# Editing a nanobody against a Bradyrhizobium GIY-YIG protein

The target was a GIY-YIG domain-containing protein from Bradyrhizobium: MRGEPKAVKAKFGQLIRSPMVQFPNAGERLDVPRLQGVYIIYDPKGRVAHVGRTVRGKRGLHQRLSNHMQGKSSFVAKALDGKGSVLRGRYKYRFIEIKGNRLRAFLEAFAIGQLCPDHIGDGALLSE

The starting binder was a nanobody, numbered sequentially along its chain: QVQLVESGGGLVQAGGSLTLSCVASGRTSSLFSMGWFRQAPGKEREFVAAIILIVGSTNYADSVKGRFTISRDDAKNTVYLQMNSLKPEETAVYYCAAAKPGYLRMEVDNADYWGQGTQVTVSS

Predicted starting complex, target first:
Amino acid sequence: MRGEPKAVKAKFGQLIRSPMVQFPNAGERLDVPRLQGVYIIYDPKGRVAHVGRTVRGKRGLHQRLSNHMQGKSSFVAKALDGKGSVLRGRYKYRFIEIKGNRLRAFLEAFAIGQLCPDHIGDGALLSE
Amino acid sequence: QVQLVESGGGLVQAGGSLTLSCVASGRTSSLFSMGWFRQAPGKEREFVAAIILIVGSTNYADSVKGRFTISRDDAKNTVYLQMNSLKPEETAVYYCAAAKPGYLRMEVDNADYWGQGTQVTVSS
């Protein structure tokens, strides 16, 4: 445990330097890996809208971001009136792969505290 | 509140160097990032460089990459802008700025605090 704050901080540095990608337009595929990780969503003005992590889904990041676009998340329900399609061609995201469950949870919590996103999910802090 | 005070401006010959300093005081623990902007006469204020305080991550305007370096001294709540190989077109008032969390990249429209500015004049 003694090295965890340093590891979390280092992963945050990697996350905020990762490529910025726009959500796909209508008819385009979401091009993200099916790996476990942590992600940041930005609104069209560059404001941090949401920080999230994958938990146990087999398709990882792909499943989580797809769920947002389909309106199947607390973020979209609260921030976009359930209209996940608003993300397409307008919102942007970035992510990194984090294999360990514990490190993903710590990184998500750290990033939430540092970035102060507009939306904090009902169950994102503890469980699904 | 946060107060920002710039120093280090002045007259320098083209090809020369200057170091600008910005000291932050007040509720500095609320800050996410600090950076530098500049405004030449008749032009809009433009981004120069910024640093994200918790991790030291930097980013620069393309026009200054490789010549300017932003750095910080956390113990003194101070950021520095080392400017090398200065060009006459870089004559401007340089402003320190700081931002609260909410945006990853500092821009003129989302910076929360501004200094009064320091004049840099690069003679040819």

All structures and binding outcomes described here were computed, not measured.

1. The prediction for S57I+L104V placed it above the starting design. In CDR2, S57 had only grazed target I16 and R17, whereas isoleucine lay against both and reached G13 on the same helix. In CDR3, V104 kept the leucine's contacts with target I16 and Y42. Fuller nonpolar coverage of the helix was a plausible explanation, although neither edit was tried alone. This variant became the reference.

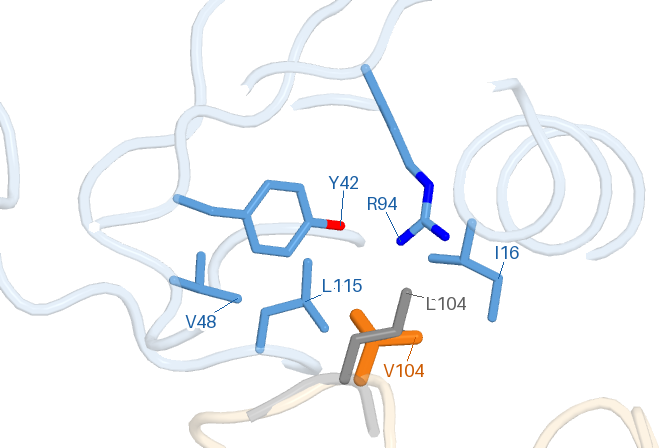
Binder edit L104V, with the old side chain gray, the new one orange, and target I16, Y42, V48, R94 and L115 blue. The close-ups each come from a single predicted structure, whose polar contacts are dashed; the discussion ignores those that don't recur across predictions.

2. The modelled effect of I52Y+I54T on binding was strongly detrimental. In the reference, I52 rested on target I16, while I54 touched target K9, F12 and Q114 and hydrogen-bonded to K9 through its backbone. The variant could not be placed reliably and was dropped. Tyrosine may have crowded the helix, or the smaller, polar threonine may have covered it poorly.

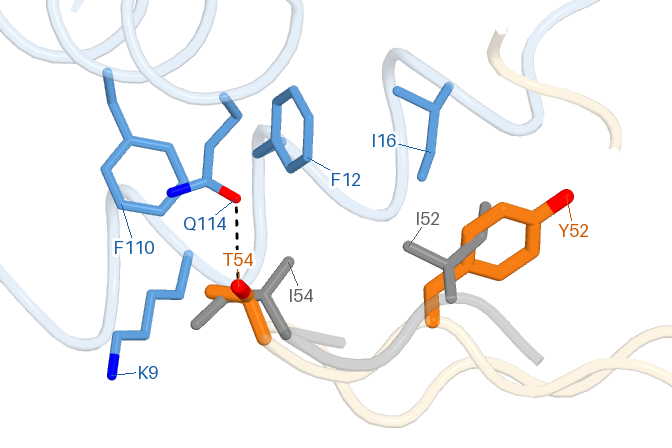
I52Y+I54T beside target K9, F12, I16, F110 and Q114.

3. V104E was predicted to benefit binding. Valine had touched target I16 and Y42. Glutamate kept Y42, exchanged I16 for M20, formed a salt bridge with target R94 and made a main-chain hydrogen bond with target G46. Elsewhere, binder V55 gained target F12, while binder I52 and Y103 lost their packing against I16 and G46, respectively. Glutamate probably suited this site because its methylenes could lie against nonpolar groups while its carboxylate met the arginine. The reference now carried I57 and E104.

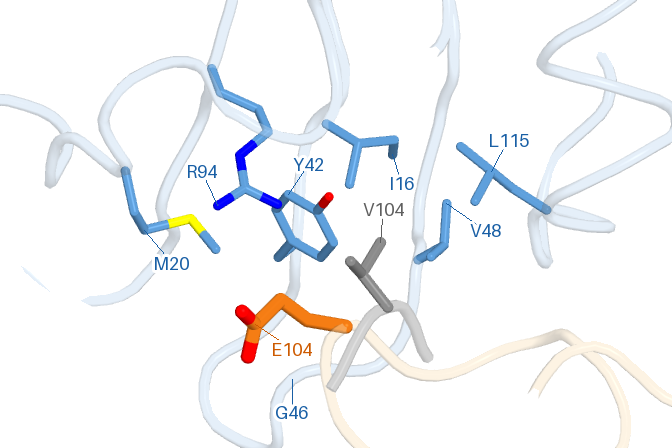
V104E among target I16, M20, Y42, G46 and R94.

4. With Y103R, affinity was expected to fall sharply. The CDR3 tyrosine had both leaned on target R47 and hydrogen-bonded to it. Arginine still touched R47 and found a hydrogen bond to the backbone of target K45, but it brought two positive charges together. That repulsion and the lost bond to R47 probably outweighed the gain, and Y103 was retained.

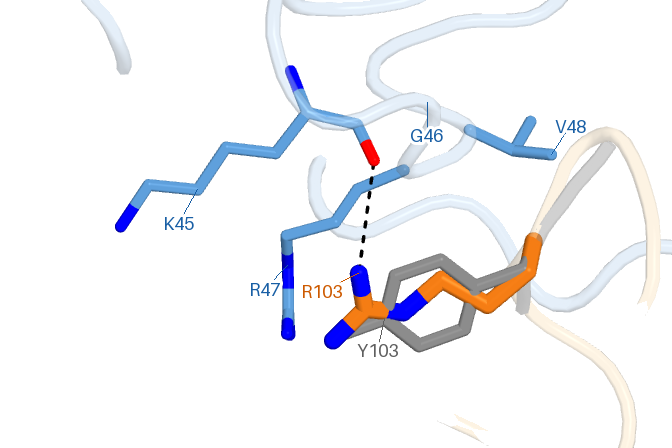
Y103R next to target K45, G46, R47 and V48.

5. Following P101Q, the nanobody was predicted to bind much less tightly. The CDR3 proline had sat against target L115 and C116. Glutamine instead touched target V48 and hydrogen-bonded to D118 and the backbones of V48 and C116. However, the pose shifted: binder F32 left target L115, and binder I54 lost target F12 and its hydrogen bond to K9. The new polar contacts apparently could not make up for disturbing the other two loops, so proline stayed.

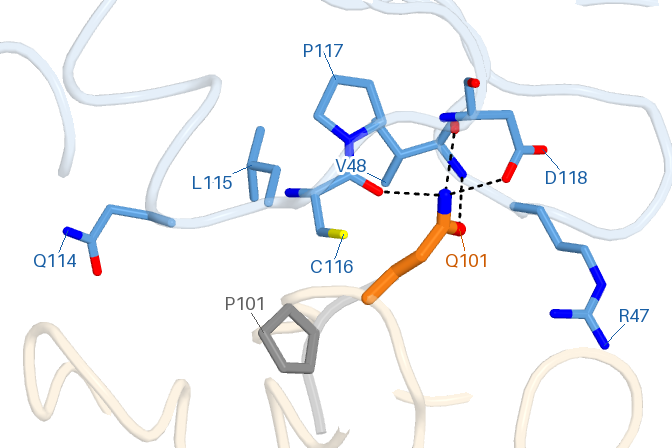
P101Q with target V48, L115, C116 and D118.

6. The calculation put E104K far below the reference. Glutamate had paired with target R94 while touching M20 and Y42, and with lysine no dependable binding pose emerged. The likeliest reason was the charge reversal, which would replace attraction to R94 with repulsion. The edit was discarded.

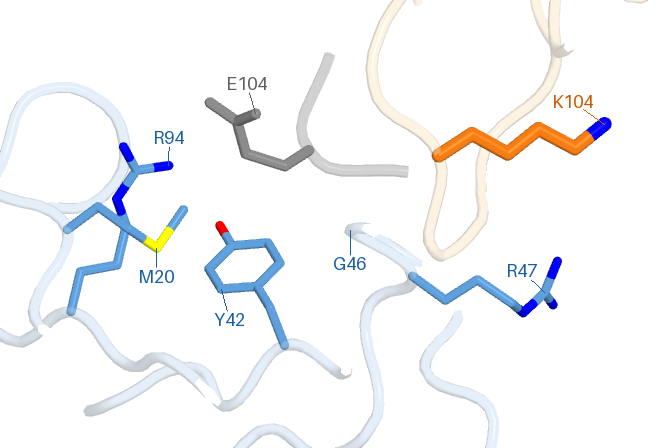
E104K, laid onto the reference pose, near target M20, Y42, G46, R47 and R94.

7. The computed effect of I54W+I57Y was very unfavorable. W54 touched target Q114 but gave up the isoleucine's contacts with K9 and F12, while Y57 kept target I16 and R17 but lost G13. Gains elsewhere included binder V55 against target F110 and a hydrogen bond from binder E104 to target Y42. Against that, E104 lost target M20 and its main-chain bond to G46, and binder P101 lost target L115. One or both rings may have been too bulky for the helix face, and both isoleucines were kept.

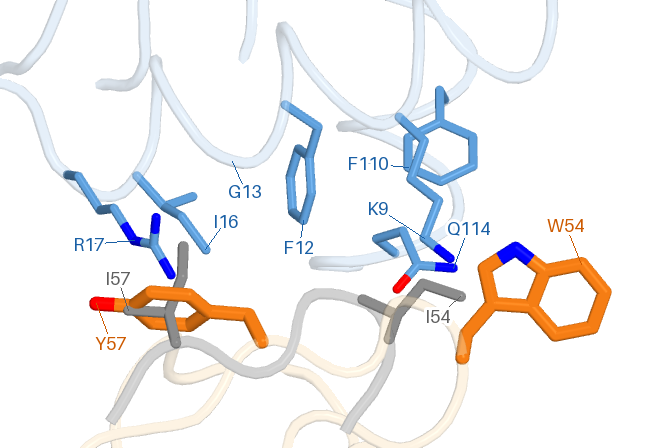
I54W+I57Y along target K9, F12, G13, I16, R17, F110 and Q114.

8. E104Y was predicted to be detrimental to binding and was not kept. Tyrosine preserved the contacts with target M20 and Y42 and the main-chain bond to G46, and added packing against G46. What it lacked was the salt bridge to target R94. With so much else preserved, this suggested that the negative charge contributed something that filling the space could not.

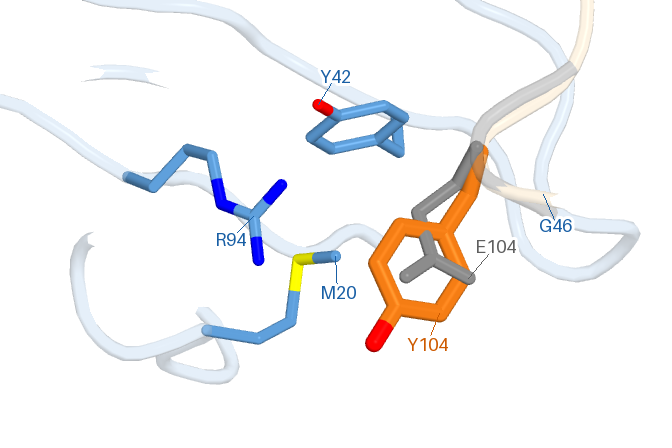
E104Y beside target M20, Y42, G46 and R94.

9. With V55K+G102Y, predicted affinity dropped steeply, and the reference stood. Binder V55 had rested on target F12, and G102 in CDR3 had made main-chain hydrogen bonds to target V48 and L115. The variant gave no trustworthy pose to inspect. A ring at 102 could have blocked that close backbone approach, though a charged lysine beside F12 may also have been costly.

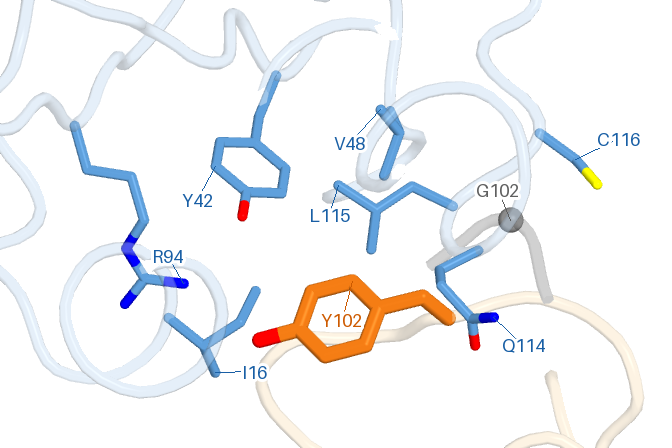
G102Y, superimposed on the reference pose, among target I16, Y42, V48, R94 and L115.

10. After I54V, the nanobody was expected to bind about as tightly as the reference. Valine kept the backbone hydrogen bond to target K9 and the contact with F12, while trading packing on K9 for Q114. A slightly smaller, branched nonpolar side chain seemed to do the same job, but with no clear gain, I54 remained.

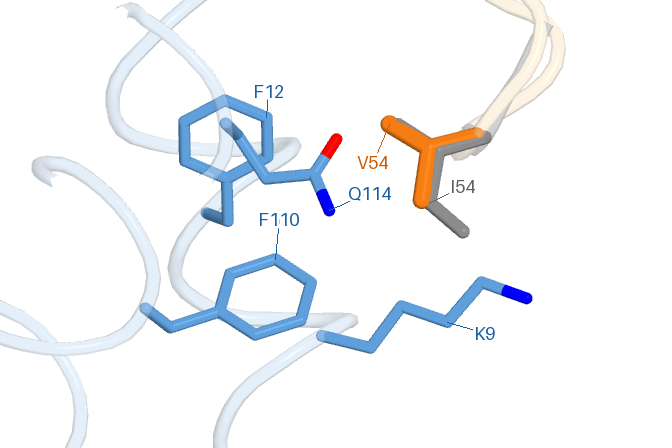
I54V with target K9, F12, F110 and Q114.

11. Modelling placed E104V+E107S below the reference. Valine returned to target I16 and Y42, giving up M20, the bond to G46 and the salt bridge to R94. Binder R105 also ended up near the like-charged R94. Position 107 made no persistent target contact with either side chain, so the loss of E104 was the likelier cause, in line with variant 3. Neither edit was carried forward.

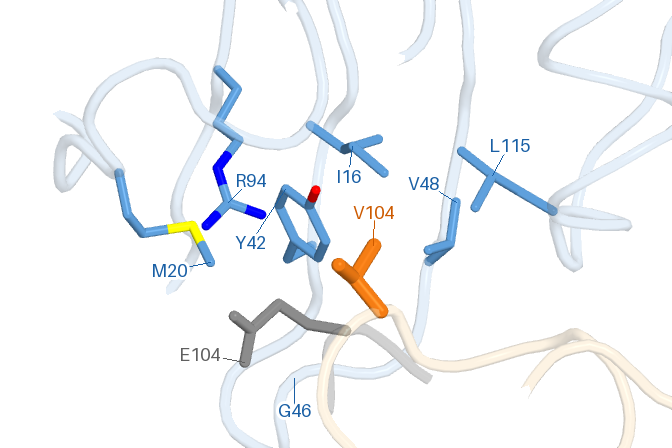
E104V among target I16, M20, Y42, G46 and R94.

12. The predicted effect of V55L+G102D was severely detrimental, and the pair was rejected. The complex was too uncertain to show what became of the contact between binder 55 and target F12, or of the bonds from binder 102 to target V48 and L115. Leucine was chemically the milder change, so suspicion fell on forcing a charged aspartate into the glycine's close fit, although the edits were not separated.

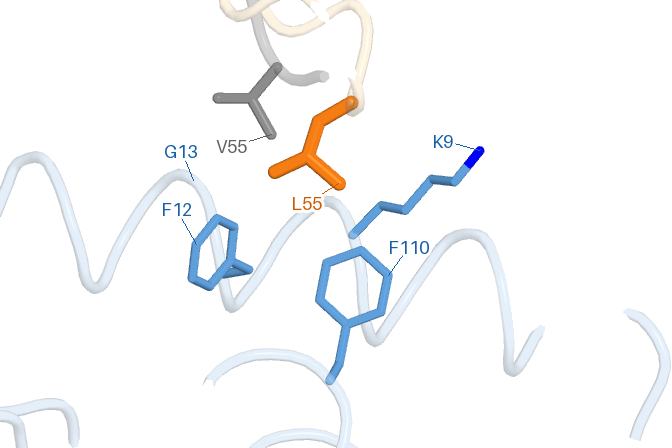
V55L near target K9, F12, G13 and F110.

13. Applied alone, G102W was predicted to harm binding greatly, so glycine stayed. No convincing pose replaced the one in which G102 bonded to the backbones of target V48 and L115. A change at 102 was therefore sufficient for a large loss, probably because the approach left no room for an indole. Crowding would also fit the tyrosine and aspartate variants.

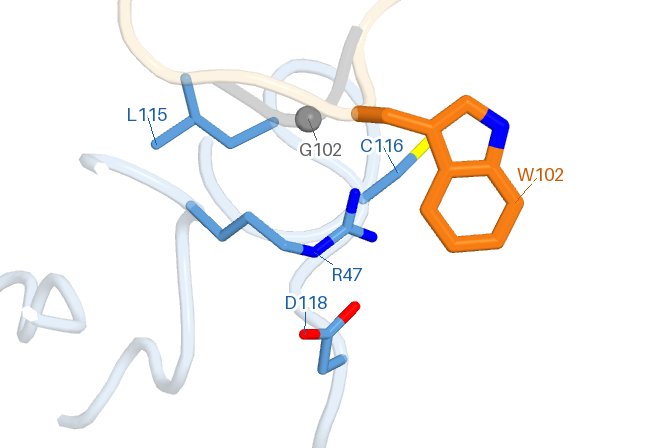
G102W, laid onto the reference pose, beside target R47, L115, C116 and D118.

14. With I57S+E104R, affinity was expected to decrease greatly, and the reference was unchanged. The variant had no well-defined placement on the target. Serine removed the side chain that had covered target G13, I16 and R17, and arginine put a positive charge where glutamate had paired with target R94. Either could have contributed, and the charge reversal echoed E104K.

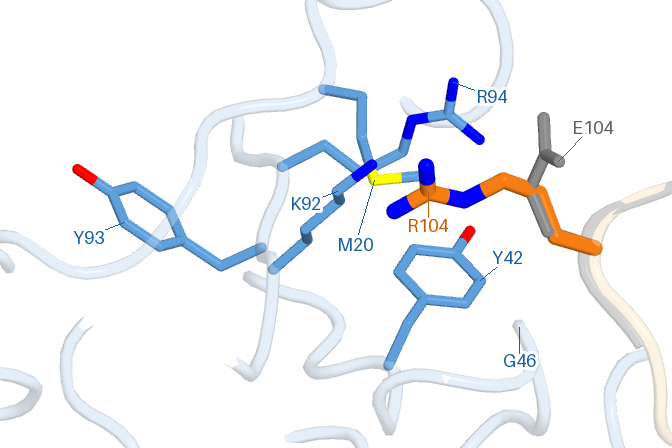
E104R, overlaid on the reference pose, with target M20, Y42, G46, K92, Y93 and R94.

15. Following F32A+V55Q, the nanobody was predicted to bind far more weakly, and the variant was set aside. F32 in CDR1 had lain against target L115, and V55 in CDR2 against target F12. Removing the ring and making position 55 polar plausibly weakened both hydrophobic contacts, but without a reliable pose or single edits, the loss could not be apportioned.

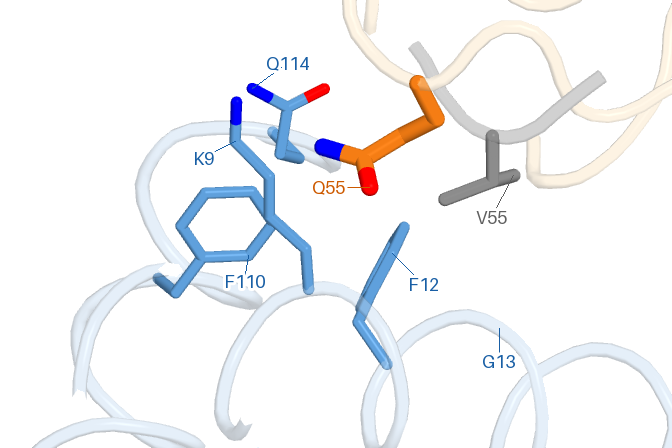
V55Q beside target K9, F12, G13, F110 and Q114.

The best design overall was variant 3, which differed from the start by S57I+L104E. It was predicted to bind far better than the starting nanobody, with a confidently modelled interface. Its sequence was: QVQLVESGGGLVQAGGSLTLSCVASGRTSSLFSMGWFRQAPGKEREFVAAIILIVGITNYADSVKGRFTISRDDAKNTVYLQMNSLKPEETAVYYCAAAKPGYERMEVDNADYWGQGTQVTVSS

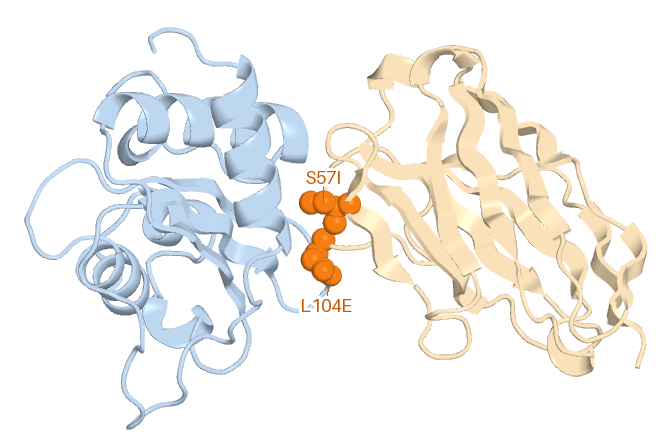
The final complex, with the target pale blue, the binder pale orange and the side chains changed by S57I+L104E as orange spheres.

Taken together, the predictions favored a binder whose CDR3 fitted closely from 101 to 104. That meant proline against target L115 and C116, glycine bonding to the backbones of target V48 and L115, tyrosine against target R47, and glutamate lying on target M20 and Y42 while pairing with R94. Along the target helix from K9 to R17, they favored branched aliphatic side chains in CDR2: isoleucine or valine at 54 and isoleucine at 57. Binder V55 on target F12 and binder F32 on target L115 completed the interface, though neither was edited alone. The predictions disfavored positive charge at 103 or 104, every tested replacement of G102, paired large aromatics at 54 and 57, and extra hydrogen bonds at 101 that came at the expense of the other loops' contacts.